Engineer: The target is UPF0225 protein NCTC10616_02018, from Pseudomonadota.

Target sequence: MNTHHTPPCPCGSGTSYAGCCRPLHLRHILPATAETLMRARYSAYVLHLIDYIVATTVPAQQAFLDAAELMQWSIGTEWLGLNVIAHRNFGKQHAQVEFEACFRDGQHRSAHHELSGFVNIGGQWYFIDPTVPHPAMKQPCICGSGKKFKACCGKYLQPAA

Starting minibinder: MTDEELLETLLEYIRRDLQAVNVFMGEYAATPESRRRVVNVIERALENIPPESFTPWELFKLRRTARTLREM

Structure prediction before any mutation:
């Protein structure tokens, strides 16, 4: 039997990398949903494709990212899988994706749970980085629309009480 | 608030969803002086506490937070 086979996609979709995230990483197609983007970003971290991580973060936030730091994180983490728990769309422009990312933590398997925000700008989905400063609630939104942050992205980024 | 308490508080916010770290920054790092203190707390923790005491995700978020505060 030929041992050539298309490796499985790291995002855990159940299909090959070539049929799943690779076209997204090559920029041949755009993610159709925030969930698809989140899976592609996870795969990019596993495969150390940091340019993809930077390019798919909200443009206004990109200046706060350090590619070398992201690379160290990507290489230094033993990624053990991704489980997408839920996703919600809020109109055509906003979405949230809830997931667990699993990793090796010493001798144990640990999971990071996150509910992440996403915004569609000009037909393209972007991850909203929670560790980058956002504008005050009455200032223009990070998406560049000119709407107030509180009435736009900020509406879908409030932590649970 | 002690530096240890401030670090523990930041770690609690890092474990929350969405924009919780932004809320922490507004509450505990709103001035240049308080930003410097938080950065120093993070940097000292990364220097002095064994990395095995944090999850890899906590380490990542701590480093990201320190970078953000330095850039403000």

Analyst: Every structure here, and every gain, loss or lack of change, is computed rather than measured.

Engineer: What happens with the binder replacements Asp17 to Ser and Asn22 to Arg?

Analyst: Predicted affinity rises, making this the current lead. Ser17 gives up aspartate's contacts with target Leu115. Arg22 trades hydrogen bonds to the backbone of target Pro130, Val132 and His134 for one to His134. The binder shifts, and its Leu18 and Gln19 now hydrogen-bond to target Glu114 and Leu115, respectively. Neither replacement can take sole credit.

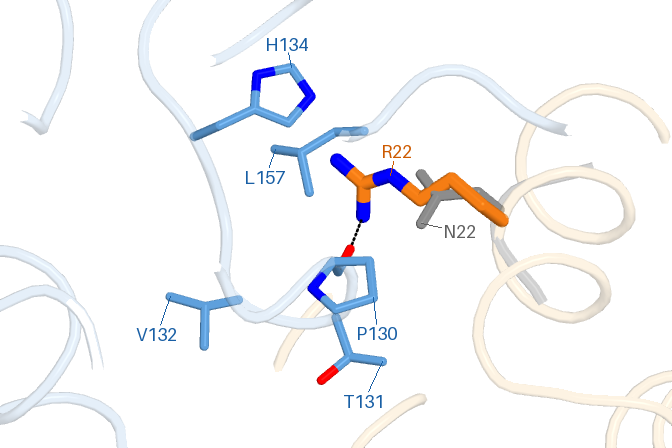
Asn22 to Arg near target Pro130, Val132 and His134, with the old side chain gray, the new one orange and target residues blue. In every panel, a dashed line is a polar contact in that particular model; a bond that most other predictions lack is treated as absent in the text.

Engineer: Building on that, what about Arg16 to Asn?

Analyst: Predicted affinity falls sharply. Arg16, in the binder's first helix, only grazes target His112 and His113, and the variant cannot be placed reliably. The contacts don't explain the loss.

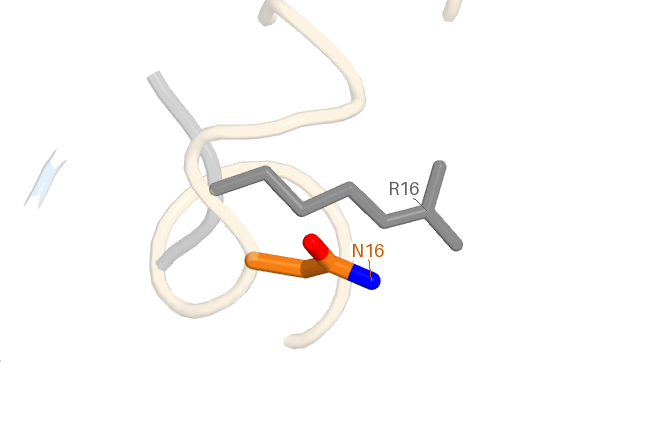
Arg16 to Asn, with no target residue close enough to draw.

Engineer: And Arg67 to Met together with Glu71 to Asn?

Analyst: The modelled interaction gets much weaker, with no dependable binding arrangement. Both original residues, in the fourth helix, rest against target Phe64, and Arg67 hydrogen-bonds to its backbone. Methionine's side chain cannot make that bond, though either replacement could be responsible.

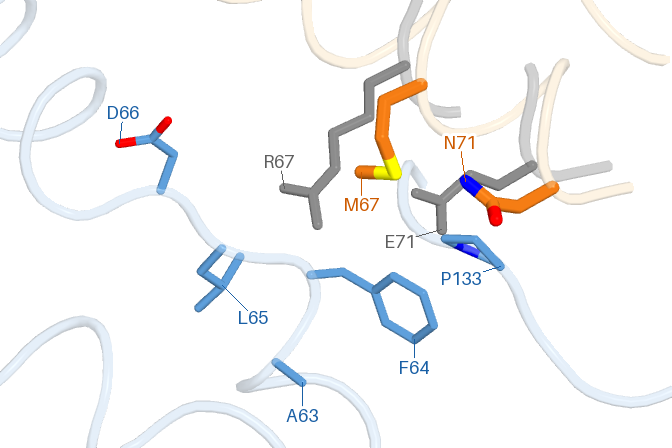
Arg67 to Met and Glu71 to Asn near target Phe64, Asp66 and Pro133.

Engineer: How do Ser17 to Lys and Gln19 to Val fare?

Analyst: They bring a large fall in predicted affinity. Loop position 17 stays peripheral. Val19 lies against target Leu115, Leu157 and Gln158 but lacks glutamine's hydrogen bond to the Leu115 backbone. Binder Leu18 and Arg22 lose hydrogen bonds too, so the new packing may be a poor exchange.

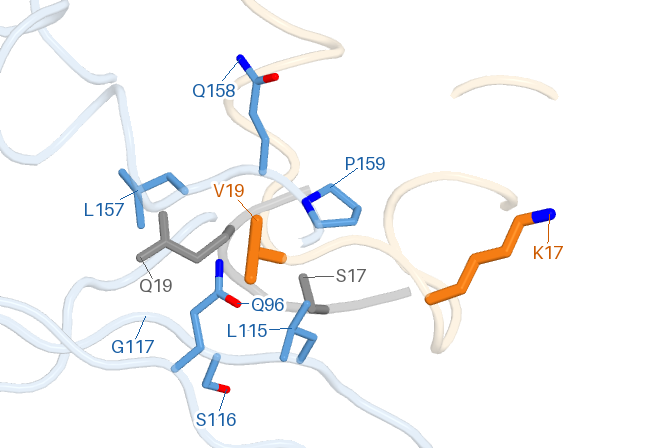
Ser17 to Lys and Gln19 to Val near target Leu115, Leu157 and Pro159.

Engineer: What about Leu18 to Lys with Phe60 to Ile?

Analyst: Predicted affinity falls steeply, and the binder's placement becomes uncertain. In the current lead, Leu18 nestles against target Glu114, Pro130 and Thr131, while Phe60 meets target Glu69, Leu70 and Trp73. Burying a charge or removing an aromatic ring could each be costly.

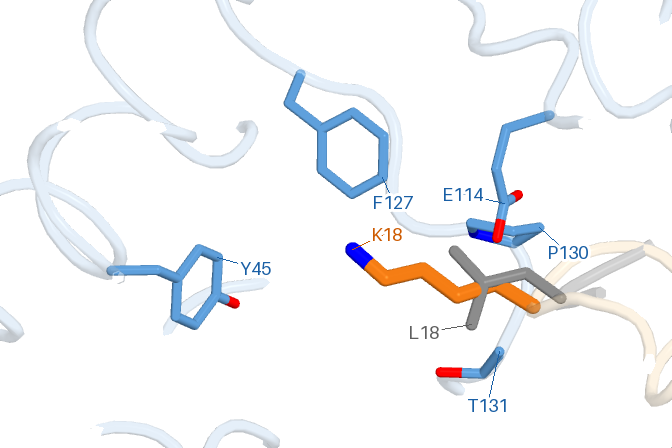
Leu18 to Lys near target Glu114, Pro130 and Thr131.

Engineer: What does Thr68 to Tyr do?

Analyst: The modelled interaction gets weaker. Threonine touches target Pro133 and hydrogen-bonds to the Thr131 backbone. Tyrosine drops that bond and spreads across Thr131, Val132 and Pro133. Its ring may be too bulky to sit comfortably against this target loop.

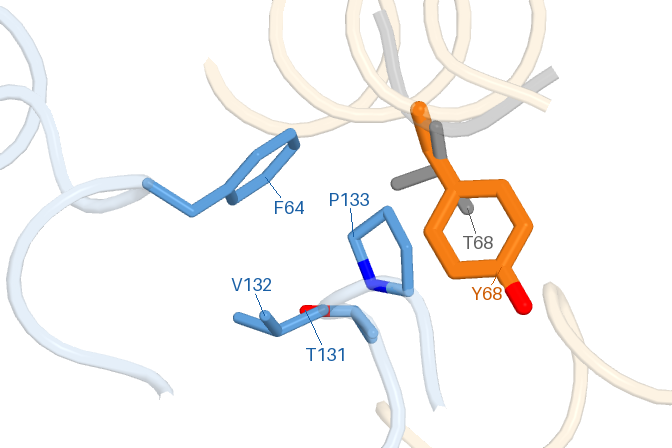
Thr68 to Tyr near target Thr131, Val132 and Pro133.

Engineer: And Gln19 to Ala?

Analyst: Predicted affinity falls a long way. Alanine loses the hydrogen bond to target Leu115 and scarcely reaches target Pro130 and Leu157. As in the valine design, the missing amide suggests that this second-helix position needs both reach and polarity.

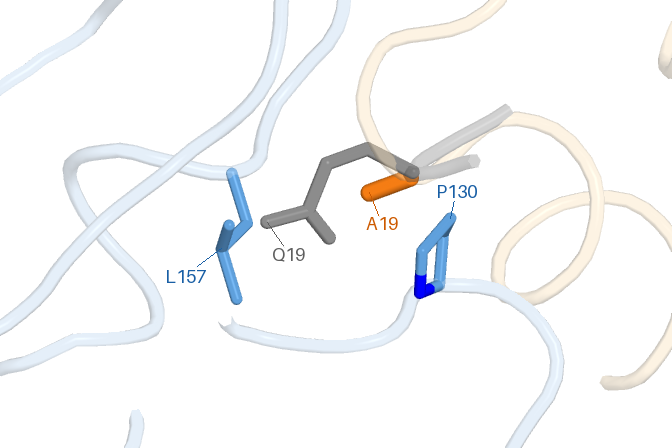
Gln19 to Ala near target Pro130 and Leu157.

Engineer: How does Arg22 to Gln compare?

Analyst: It weakens the modelled interaction. Arginine both lies against and hydrogen-bonds to target His134, whereas glutamine bonds to the backbone of target Pro130. The longer side chain may engage this loop more fully.

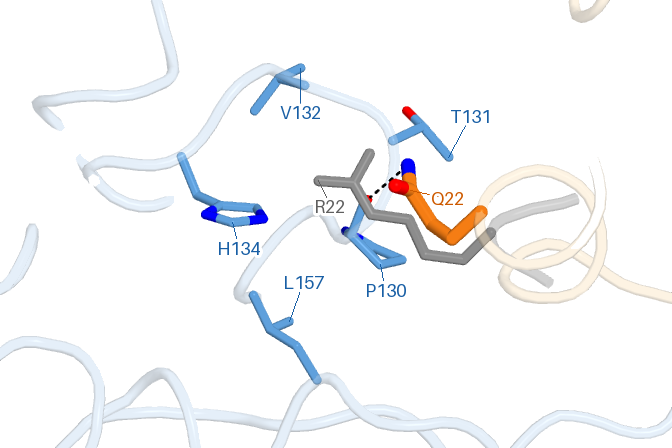
Arg22 to Gln near target Pro130 and His134.

Engineer: What happens with Arg16 to Ser?

Analyst: Predicted affinity falls sharply. Both side chains only brush target His112 and His113, although binder Arg22 loses its hydrogen bond to target His134. Since asparagine also does badly, Arg16 may matter indirectly, through charge or the binder's own structure.

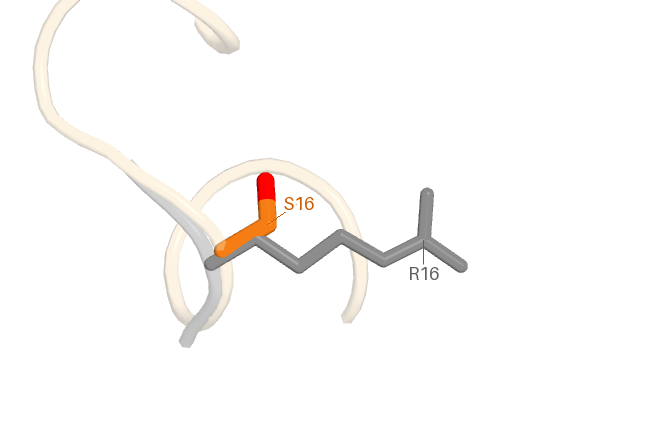
Arg16 to Ser, with no target residue near enough to show.

Engineer: And its neighbour, Arg15 to Tyr?

Analyst: The modelled interaction gets weaker. Arginine skims target His112, and tyrosine adds only a faint contact with His113. Elsewhere the binder gains packing on target Phe103 but loses contacts with target Phe64 and Glu69 and the hydrogen bond to His134, so the cost may be indirect.

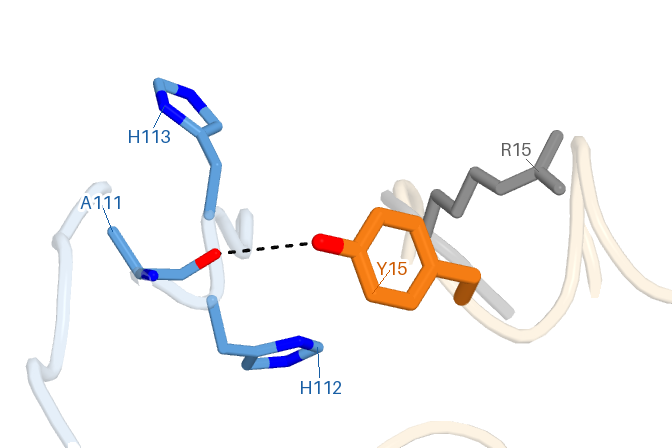
Arg15 to Tyr near target His112 and His113.

Engineer: What about Arg64 to Leu?

Analyst: Predicted affinity falls. From the fourth helix, arginine forms a salt bridge with target Asp129 and a hydrogen bond with Thr131. Leucine offers only nonpolar contact with target Val132, which apparently cannot make up for them.

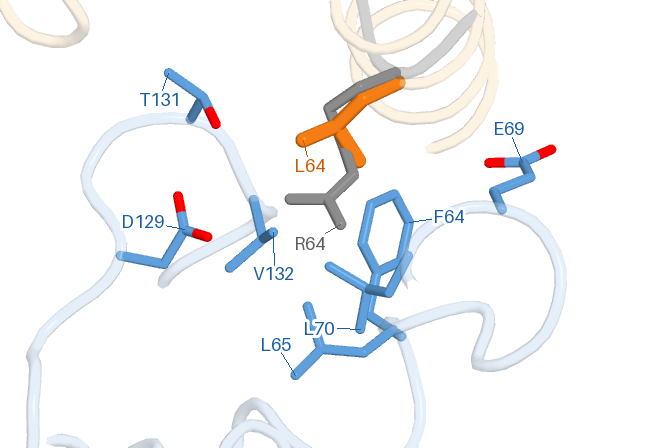
Arg64 to Leu near target Asp129, Thr131 and Val132.

Engineer: How does Lys61 to Tyr fare?

Analyst: The modelled interaction gets stronger, and this design becomes the current lead. Lysine hardly meets target Thr131, while tyrosine settles against both Thr131 and Trp73. Its broad ring plausibly fills space between the target's loop and helix.

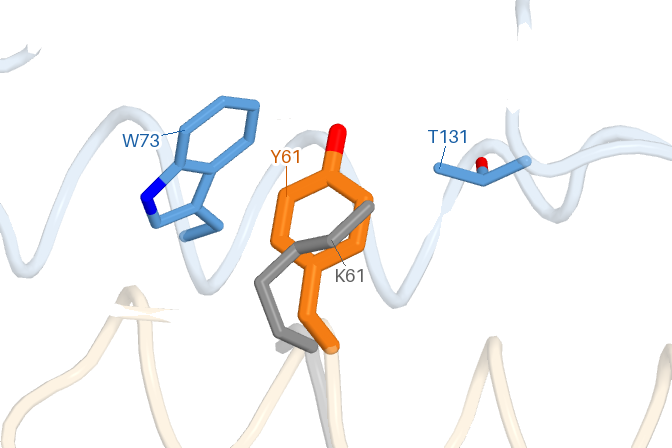
Lys61 to Tyr near target Trp73 and Thr131.

Engineer: With Tyr61 kept, what does Thr68 to Val do?

Analyst: Predicted affinity rises, so Val68 joins the current lead. Swapping a hydroxyl for a methyl removes the hydrogen bond to target Thr131 but preserves contact with Pro133. Elsewhere, packing grows on target Ala101 and Phe103 and recedes from Phe64. Given tyrosine's result here, compact shape seems to matter more than that bond.

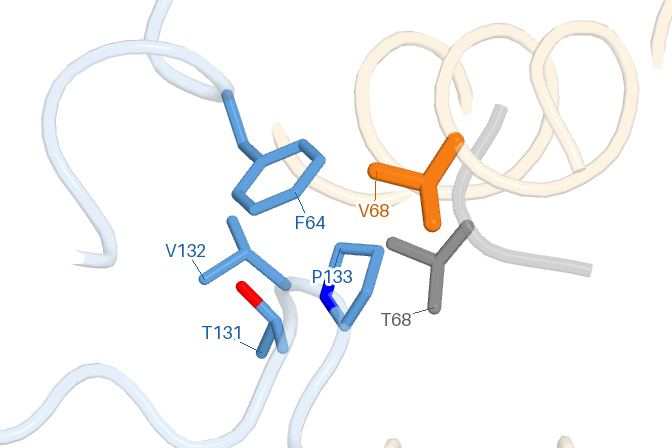
Thr68 to Val near target Thr131 and Pro133.

Engineer: What about Arg67 to Lys?

Analyst: The modelled interaction gets far weaker. Lysine keeps the charge and the hydrogen bond to target Phe64, but loses contact with target Asp66 and the salt bridge to Glu69. Binder Arg64 also loses its bridge to that glutamate. Arginine's longer, forked side chain may hold this network together.

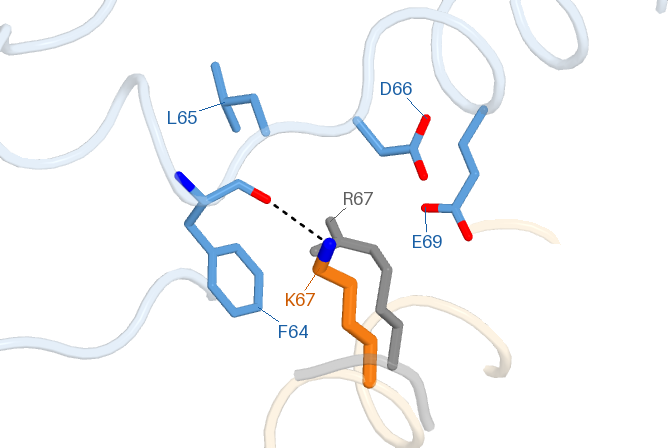
Arg67 to Lys near target Phe64, Asp66 and Glu69.

Engineer: And Trp57 to Tyr?

Analyst: Predicted affinity falls. Tryptophan contacts target Trp73, Trp79, Ala101 and Phe103 and hydrogen-bonds to His112. Tyrosine bonds to target Glu114 instead and no longer reaches Trp79 or Ala101, so it probably underfills this largely aromatic pocket.

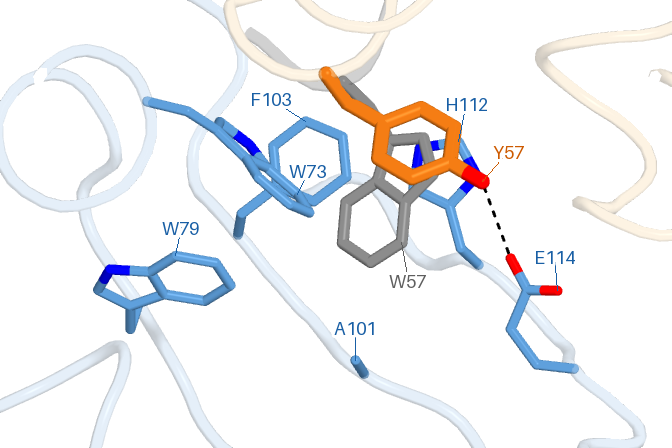
Trp57 to Tyr near target Trp73, Trp79, Ala101, Phe103 and His112.

Engineer: What does Phe60 to Ile do alone?

Analyst: It makes the modelled interaction much weaker. Isoleucine meets the same target residues, Glu69, Leu70 and Trp73, though binder Gln19, Thr55 and Pro56 lose some packing. A flat ring may fit this target helix better than a branched chain. This replacement could also account for the earlier loss alongside Leu18 to Lys.

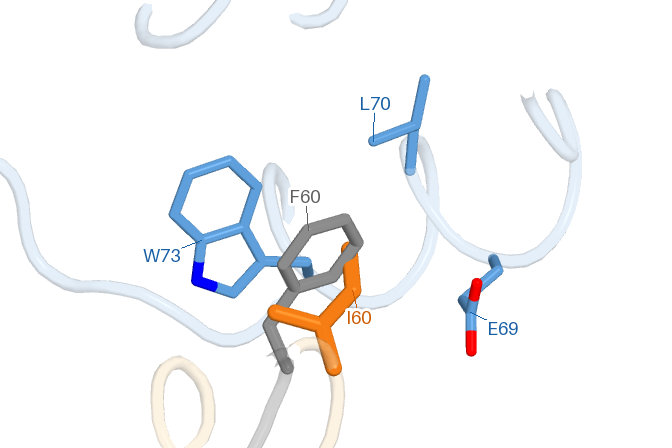
Phe60 to Ile near target Glu69, Leu70 and Trp73.

Engineer: How about Ile14 to Arg with Ser17 to Asp?

Analyst: Predicted affinity falls steeply. Where isoleucine only grazes target His112, Arg14 forms a salt bridge with target Glu114 and touches Thr131. However, Asp17 finds no stable partner, and binder Leu18 loses its backbone hydrogen bond to that same glutamate. The two replacements' effects cannot be separated.

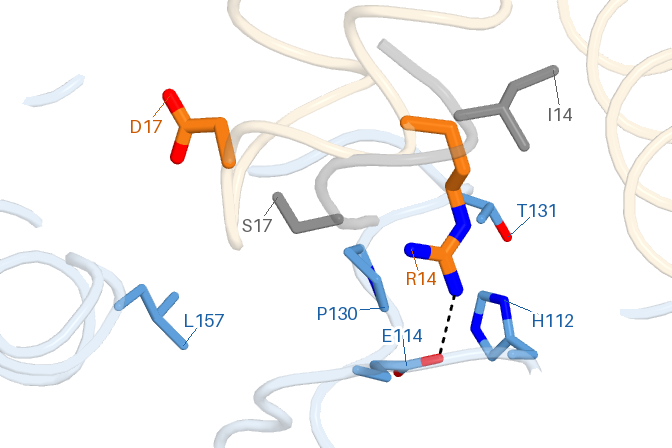
Ile14 to Arg and Ser17 to Asp near target His112, Glu114 and Thr131.

Engineer: Which design is best overall?

Analyst: The one combining Asp17 to Ser, Asn22 to Arg, Lys61 to Tyr and Thr68 to Val. Its predicted affinity is far above the start's, and its interface is modelled with confidence.

Final sequence: MTDEELLETLLEYIRRSLQAVRVFMGEYAATPESRRRVVNVIERALENIPPESFTPWELFYLRRTARVLREM

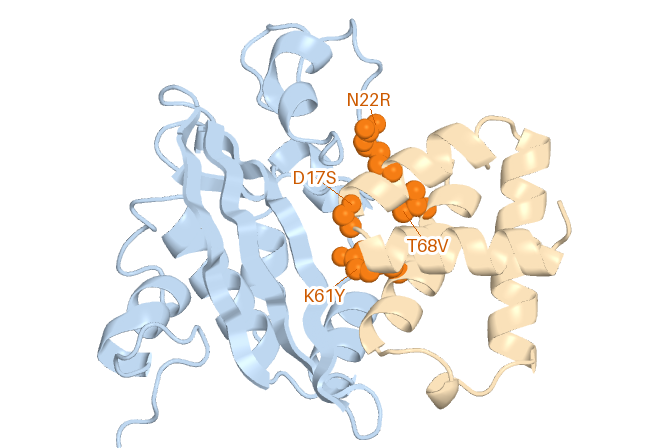
The whole final complex, with the target pale blue, the binder pale orange and side chains that differ from the start as orange spheres.

Engineer: What does this target want from a binder?

Analyst: Along the binder's fourth helix, the predictions favor aromatic Trp57, Phe60 and Tyr61 around target Trp73. They favor arginines at 64 and 67 for the acidic patch formed by target Glu69 and Asp129, and a compact, nonpolar valine at 68 against target Pro133.

In the second helix, they favor Gln19 bonding to the backbone of target Leu115, beside binder Leu18's backbone bond to target Glu114. Arg22 is preferred for reaching target His134 and Leu157. Binder Arg15 and Arg16 look worth keeping despite their sparse contacts.

The predictions argue against a bulky ring at 68, short nonpolar residues at 19, leucine at 64, and even conservative-looking replacements at 57, 60 and 67.